Biochemist: The target is the bacterial CRISPR type III-B protein Cmr5: MNVETKCAHYGSRIVDQAADRKKVETVTRNSLGVLREQGIFAFYLYLQYRSKEGGSLVWQQVKALWRDQEVGPLMSGGGNDRQQVIALTKDLNDLLLARQVAERALIYALYGLRAGG

The starting binder is a nanobody, numbered sequentially along its chain: EVKLVESGGGLVQPGGSLRLSCAASGGPVSDYGMGWYRQTPGKQRDLVADITIDGNINYGDSVKGRFTISRDNTKNTVYLQMNSLKPEDTAVYYCARLDVVTRGGRIIVGYYWGQGTQVTVSS

In silico complex, binder last:
Amino acid sequence: MNVETKCAHYGSRIVDQAADRKKVETVTRNSLGVLREQGIFAFYLYLQYRSKEGGSLVWQQVKALWRDQEVGPLMSGGGNDRQQVIALTKDLNDLLLARQVAERALIYALYGLRAGG
Amino acid sequence: EVKLVESGGGLVQPGGSLRLSCAASGGPVSDYGMGWYRQTPGKQRDLVADITIDGNINYGDSVKGRFTISRDNTKNTVYLQMNSLKPEDTAVYYCARLDVVTRGGRIIVGYYWGQGTQVTVSS
Repeated sequence: MNVETKCAHYGSRIVDQAADRKKVETVTRNSLGVLREQGIFAFYLYLQYRSKEGGSLVWQQVKALWRDQEVGPLMSGGGNDRQQVIALTKDLNDLLLARQVAERALIYALYGLRAGG
Repeated sequence: EVKLVESGGGLVQPGGSLRLSCAASGGPVSDYGMGWYRQTPGKQRDLVADITIDGNINYGDSVKGRFTISRDNTKNTVYLQMNSLKPEDTAVYYCARLDVVTRGGRIIVGYYWGQGTQVTVSS
């Protein structure tokens, strides 16, 4: 197994579970931009802000990716999602990998969402 | 114009209670994530409680079970009920509104902040 396979897997789950592909595509695209420009915490906040428009789906899959044993796990502590995101930012190597894998999964999801439309 | 005005702070004995209010203008509180943060000198602002746009509520670990966040949409006001207050709750408490805006074609995620209200818990 490699990390790219896991990114593709969780990205495809976003596509497969999207009830409204247009809304999920928009949230996925916008959250990728937020992730790239403002970082992981802003990314988390944006997904909560768009929770009903597909943000919760995207968040659940990114969280599952970060909790995947073969990716890390990068997220394994207790506490609520906000606390776990803050904890993730405390180790530079974890933070960089978390960002990279989330970006890759979102890119896979975008390709799948666009191909389905 | 977004304005957030906190009130209800003050001096209280340990074990006591206070209710903070955040009167908001520049949009209905129901359309945004709203929250309370606190800050002691020399430290960053810490989450006390928030309500997301979907109505989900989060609390900081040190206040869970003692503090309750709520909102009154008819008064456009967010509240923080603080019970069983401890000296370590002493801080300036800020109301916050999470905004997601488009500027130059980019999505920007950021907070609007109130001026803060002092809460002091001492014996």

Structural biologist: Every structure and binding outcome here comes from prediction rather than measurement.

Biochemist: In the binder's CDR3, Leu98 rests on target Leu45, and Arg106 forms a salt bridge with target Glu37. Val109 nestles against target Val34, Leu45 and Tyr46, with a backbone hydrogen bond to Gln38. Does combining Leu98Ile, Arg106His and Val109Trp reduce affinity?

Structural biologist: Yes, predicted affinity falls sharply, and no reliable binding pose emerges. Tryptophan may crowd the target's helices, but any of the three edits could be responsible.

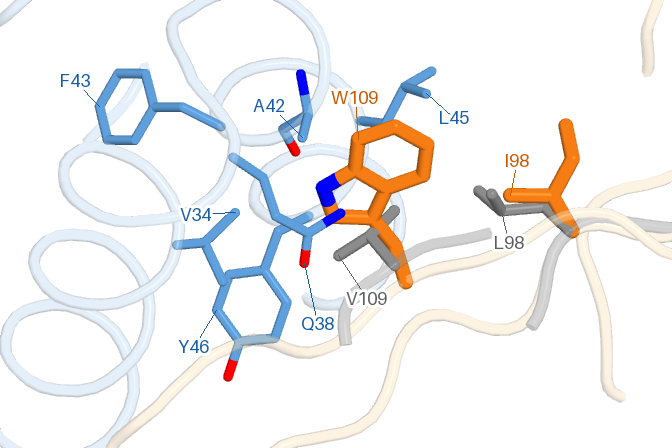
Val109Trp and Leu98Ile are overlaid on the earlier pose near target Val34, Leu45 and Tyr46, with old side chains gray, new ones orange and target residues blue. Dashes in these pictures mark polar contacts in a single prediction; the description keeps to bonds found in a majority of the models.

Biochemist: Asn58 in CDR2 grazes target Asn80. Tell me whether Asn58Asp affects binding.

Structural biologist: It seems to: modelled binding improves, and this becomes the working design. Asp58 hydrogen-bonds to target Asn80, and binder Asp54 gains a salt bridge with target Lys52. A carboxylate accepts hydrogen bonds well and may also suit the positive target Arg82 nearby.

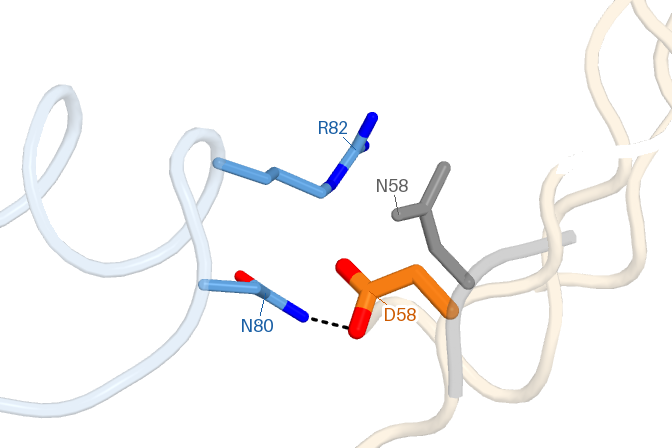
Asn58Asp is shown beside target Asn80 and Arg82.

Biochemist: Asp31 in CDR1 brushes target Tyr49. Is Asp31Phe a downgrade when joined by Asp58Leu and Arg106Tyr, which replace the partners of target Asn80 and Glu37?

Structural biologist: Yes, a large predicted downgrade, with no dependable pose. Losing two polar pairings is a plausible cause, though the edits can't be separated.

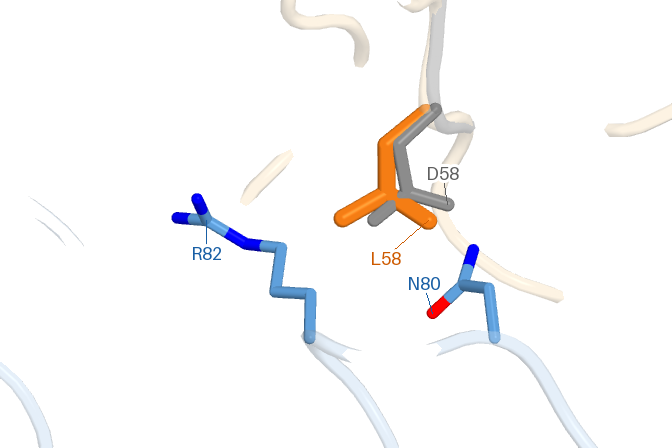
Asp58Leu is overlaid on the earlier pose near target Asn80 and Arg82.

Biochemist: In CDR2, Asp54 bonds to target Ser51 and Lys52, Asn56 has no stable contact, and Asp58 holds target Asn80. What affinity change is expected from Asp54Lys, Asn56Ser and Asp58Asn?

Structural biologist: A steep predicted decrease, leaving the pose uncertain. The new lysine may repel target Lys52, and the earlier gain at binder position 58 is undone.

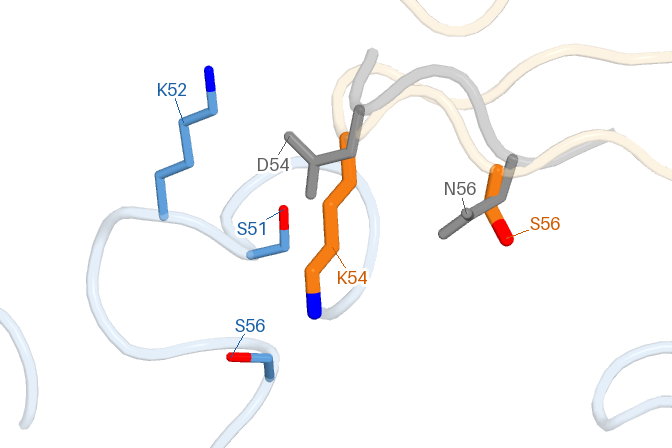
Asp54Lys and Asn56Ser appear near target Ser51 and Lys52.

Biochemist: Binder Leu98 and Val109 share the hydrophobic patch around target Leu45. Is Leu98Val with Val109Tyr deleterious?

Structural biologist: Yes, strongly so in the prediction, and the binder can't be placed reliably. Valine may fall short of the patch, or tyrosine may overfill it.

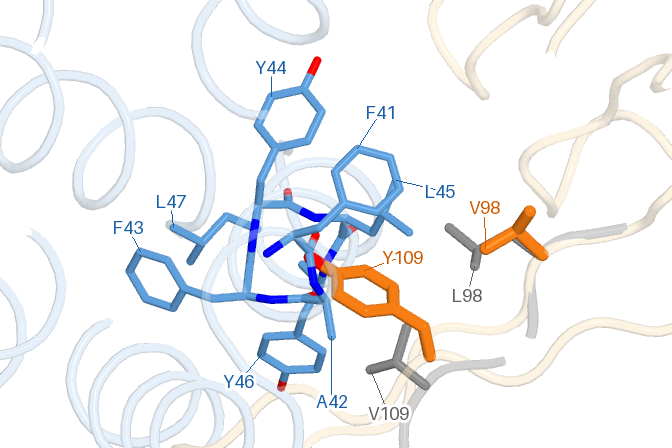
Val109Tyr and Leu98Val are overlaid on the earlier pose near target Ala42, Leu45 and Tyr46.

Biochemist: In CDR3, Ile107 lies against target Asn30, Val34 and Tyr46, and Ile108 skims target Gln38. Tyr59 in CDR2 has no lasting contact. Do Tyr59His, Ile107Tyr and Ile108Tyr together reduce affinity?

Structural biologist: Yes, computed affinity drops greatly. Without a trustworthy pose, crowding by the new Tyr107 is only a guess.

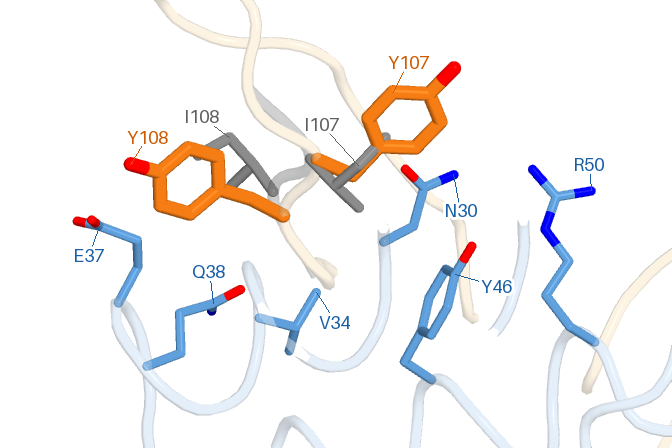
Ile107Tyr and Ile108Tyr appear near target Asn30, Val34, Gln38 and Tyr46.

Biochemist: Does binding change with Asp58Ser and Ile108Tyr, at the bond to target Asn80 and the light contact with target Gln38?

Structural biologist: It appears to: predicted binding weakens. Ser58 loses the hydrogen bond, and binder Asp54 loses its salt bridge. Tyr108 only grazes target Glu37 and Gln38, though binder Arg106 now leans on that glutamate. I suspect serine is too short, but neither edit is isolated.

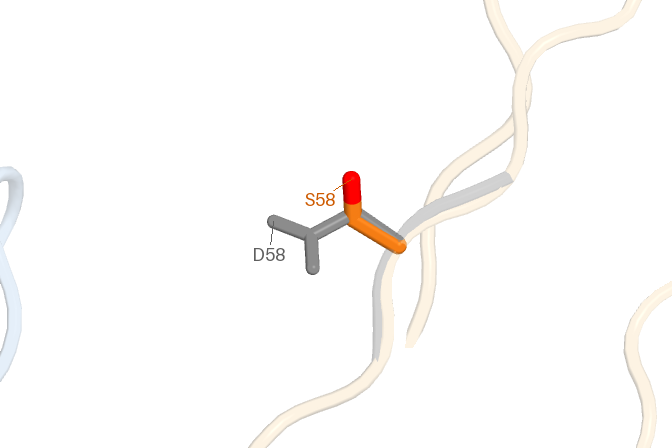
Asp58Ser is shown with the old binder overlaid on the new pose and no target residue close enough to draw.

Biochemist: Val100 in CDR3 sits against target Tyr46 and Tyr49. Should Val100Leu count as a downgrade?

Structural biologist: Yes, a severe one in the modelling, with no convincing pose. Leucine is only one carbon larger but branches farther from the backbone, so shape probably matters here.

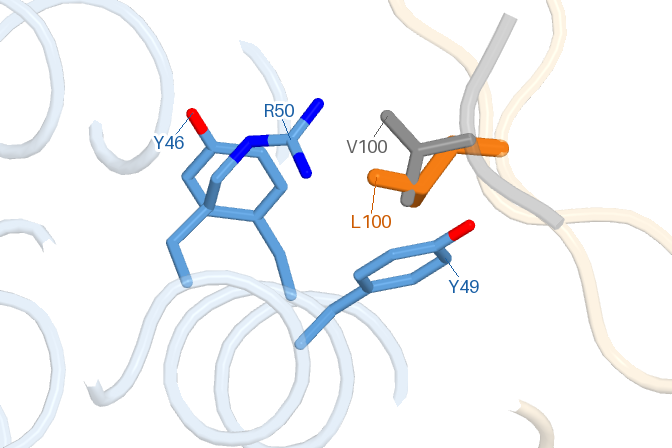
Val100Leu is shown with target Tyr46, Tyr49 and Arg50.

Biochemist: Tyr111 in CDR3 contacts target Leu45. What is the expected affinity change for Tyr111Trp?

Structural biologist: A large predicted decrease, with the pose unresolved. The wider ring may not fit, or the hydroxyl may be missed.

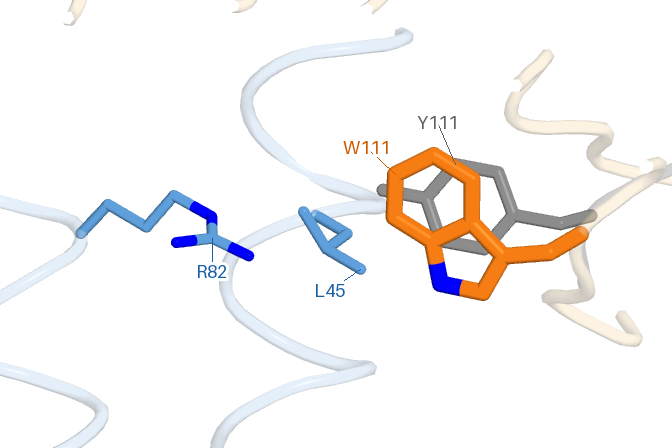
Tyr111Trp is shown with target Leu45 and Arg82.

Biochemist: Back at the valine touching target Tyr46 and Tyr49, is Val100Trp deleterious?

Structural biologist: Yes, predicted binding is far poorer, and no clear pose forms. The two tyrosines probably leave too little room for an indole.

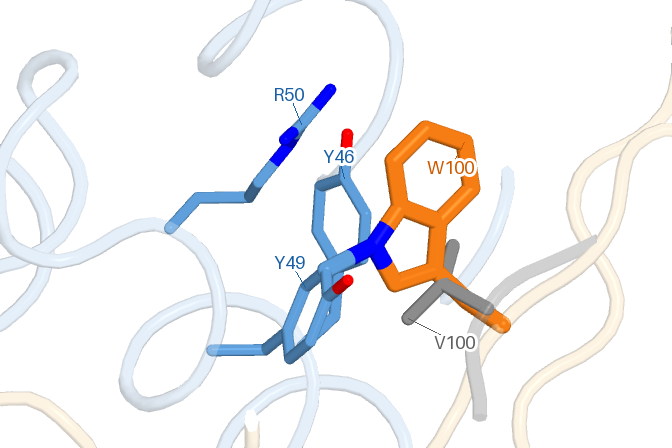
Val100Trp appears beside target Tyr46, Tyr49 and Arg50.

Biochemist: Val100Ile changes that same valine, while Ile107Thr changes the residue on target Asn30, Val34 and Tyr46. Does the pair reduce affinity?

Structural biologist: No, predicted affinity is about the same, so the working design still carries only Asn58Asp. Ile100 keeps both target tyrosines, Thr107 loses only target Asn30, and binder Val109 picks up target Ala42. Isoleucine and threonine both branch at the beta carbon, like the residues they replace, which may preserve the fit.

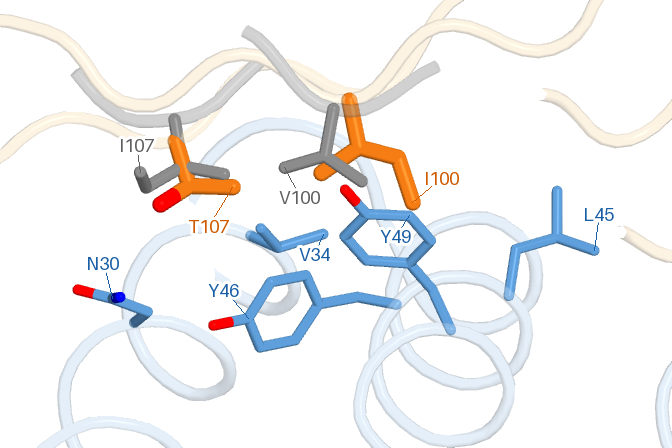
Ile107Thr and Val100Ile appear among target Asn30, Val34, Tyr46 and Tyr49.

Biochemist: Tell me whether Asp58Ser with Val100Phe affects binding, replacing the partners of target Asn80 and those tyrosines.

Structural biologist: Computed binding weakens greatly, without a credible pose. An oversized ring would fit the pattern at binder position 100, although losing Asp58 may contribute.

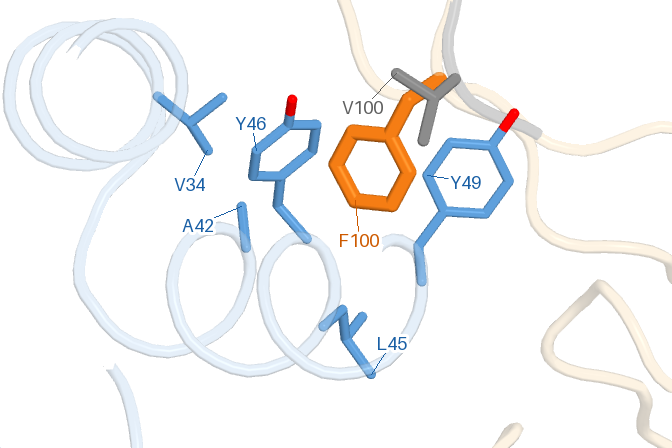
Val100Phe is shown near target Leu45, Tyr46 and Tyr49.

Biochemist: In the working design, Asp31 brushes target Tyr49, and Ile53 in CDR2 only just reaches target Gln48 and Tyr49. Is Asp31Gly with Ile53Asn a downgrade?

Structural biologist: No, a predicted upgrade, and both edits join the working design. Asn53 rests on target Tyr49 and hydrogen-bonds to its backbone, while Gly31 makes no stable contact. Binder Tyr111 gains a hydrogen bond to target Arg82, though binder Asp54 loses its bonds to target Ser51 and Lys52. An amide probably suits the exposed backbone better than a hydrocarbon does, but glycine may help too.

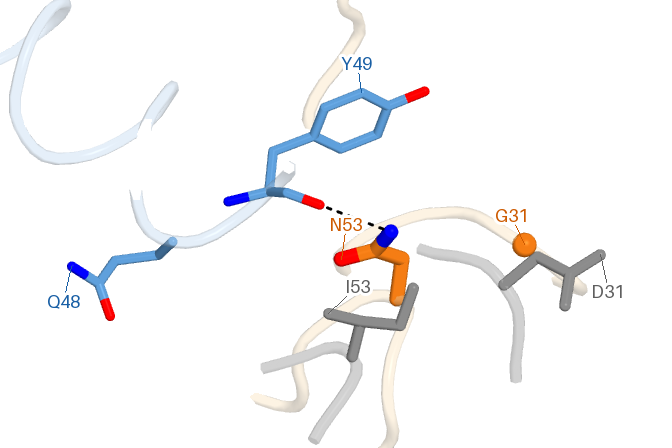
Ile53Asn and Asp31Gly appear beside target Gln48 and Tyr49.

Biochemist: Binder Asp54 now simply leans on target Lys52, Arg106 grazes target Glu37, and Ile57 in CDR2 has no steady partner. What should we expect from Asp54Glu, Ile57Lys and Arg106Tyr?

Structural biologist: A decrease in predicted affinity. Glu54 keeps target Lys52 and hydrogen-bonds to target Ser51, and binder Asp50 gains a salt bridge with target Arg82. Neither Lys57 nor Tyr106 engages the target. The contacts don't readily explain the decline, though removing a positive charge near target Glu37 might matter.

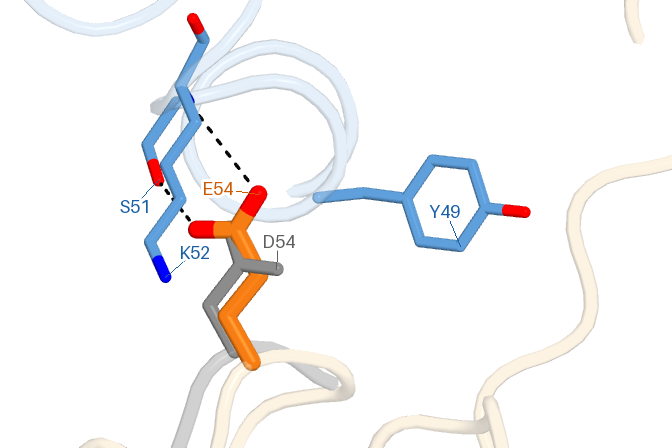
Asp54Glu is shown with target Tyr49, Ser51 and Lys52.

Biochemist: Pro28 in CDR1 and Asp99 in CDR3 make no consistent target contact. Are Pro28Thr and Asp99Ser deleterious together with Asp54Glu, next to target Lys52?

Structural biologist: No, they are predicted to be highly advantageous, and all three enter the working design. Glu54 again bonds to target Ser51, and binder Asp50 pairs with target Arg82. Binder Tyr32 and Leu98 settle onto target Tyr49, while binder Asn53 stops packing there and Tyr111 loses its bond to target Arg82. Thr28 and Ser99 have no steady contacts, so they may act through loop shape. Glu54 also appears in the previous, poorer variant, so it can't take sole credit.

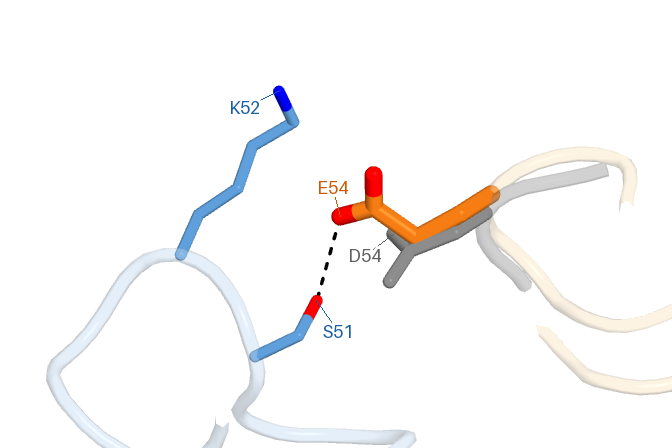
Asp54Glu appears near target Ser51 and Lys52, with the old binder overlaid on the new pose.

Biochemist: Binder Asn53 now hydrogen-bonds to the backbone of target Gln48 and Tyr49. Does reverting it with Asn53Ile reduce affinity?

Structural biologist: Yes, modelled affinity falls, so asparagine stays. Ile53 merely skims target Gln48 and Ser51. Its side chain can't hydrogen-bond, which suggests those backbone bonds matter.

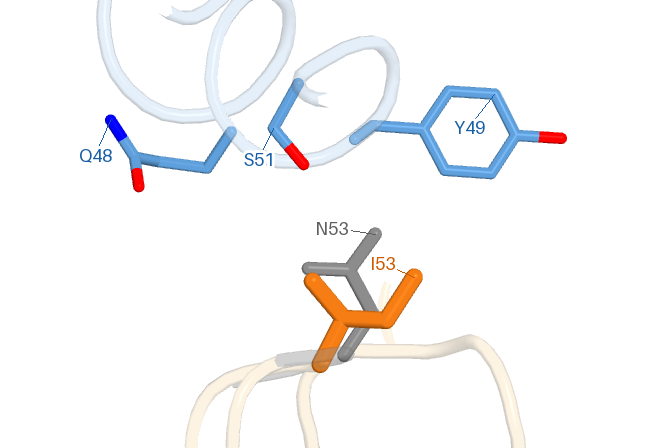
Asn53Ile is shown with target Gln48, Tyr49 and Ser51.

Biochemist: Which design is best overall?

Structural biologist: The one carrying Pro28Thr, Asp31Gly, Ile53Asn, Asp54Glu, Asn58Asp and Asp99Ser, predicted to bind far better than the start: EVKLVESGGGLVQPGGSLRLSCAASGGTVSGYGMGWYRQTPGKQRDLVADITNEGNIDYGDSVKGRFTISRDNTKNTVYLQMNSLKPEDTAVYYCARLSVVTRGGRIIVGYYWGQGTQVTVSS

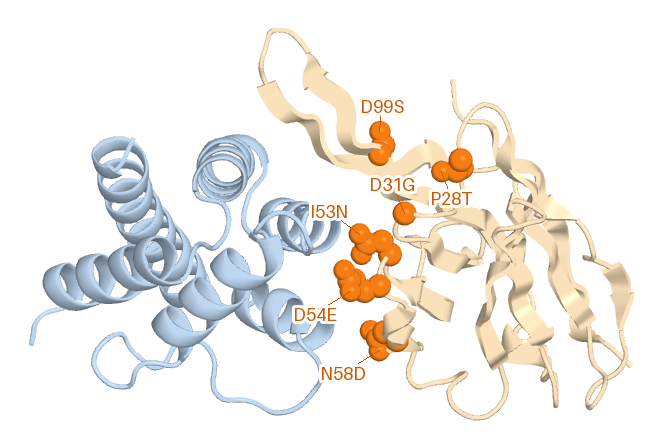
The final complex shows the target in pale blue and the binder in pale orange, with side chains that differ from the start as orange spheres.

Biochemist: What does this target want from a binder?

Structural biologist: The predictions favor a snug hydrophobic CDR3, with Leu98, Val100, Ile107, Val109 and Tyr111 covering the target's helical patch of Val34, Leu45, Tyr46 and Tyr49. Binder Tyr32 adds to that cover, and Arg106 offers a positive charge to target Glu37.

In CDR2 they favor polar and acidic side chains: Asn53 for the target backbone, Glu54 for target Ser51 and Lys52, Asp58 for target Asn80, and Asp50 for target Arg82, which framework Tyr37 and Leu47 also hold.

They disfavor leucine or tryptophan at binder position 100, where compact beta-branched residues fit, as well as tryptophan at 111 and isoleucine at 53. Aromatics at 107 or 109 and lysine at 54 also look risky, though that evidence comes only from combined edits.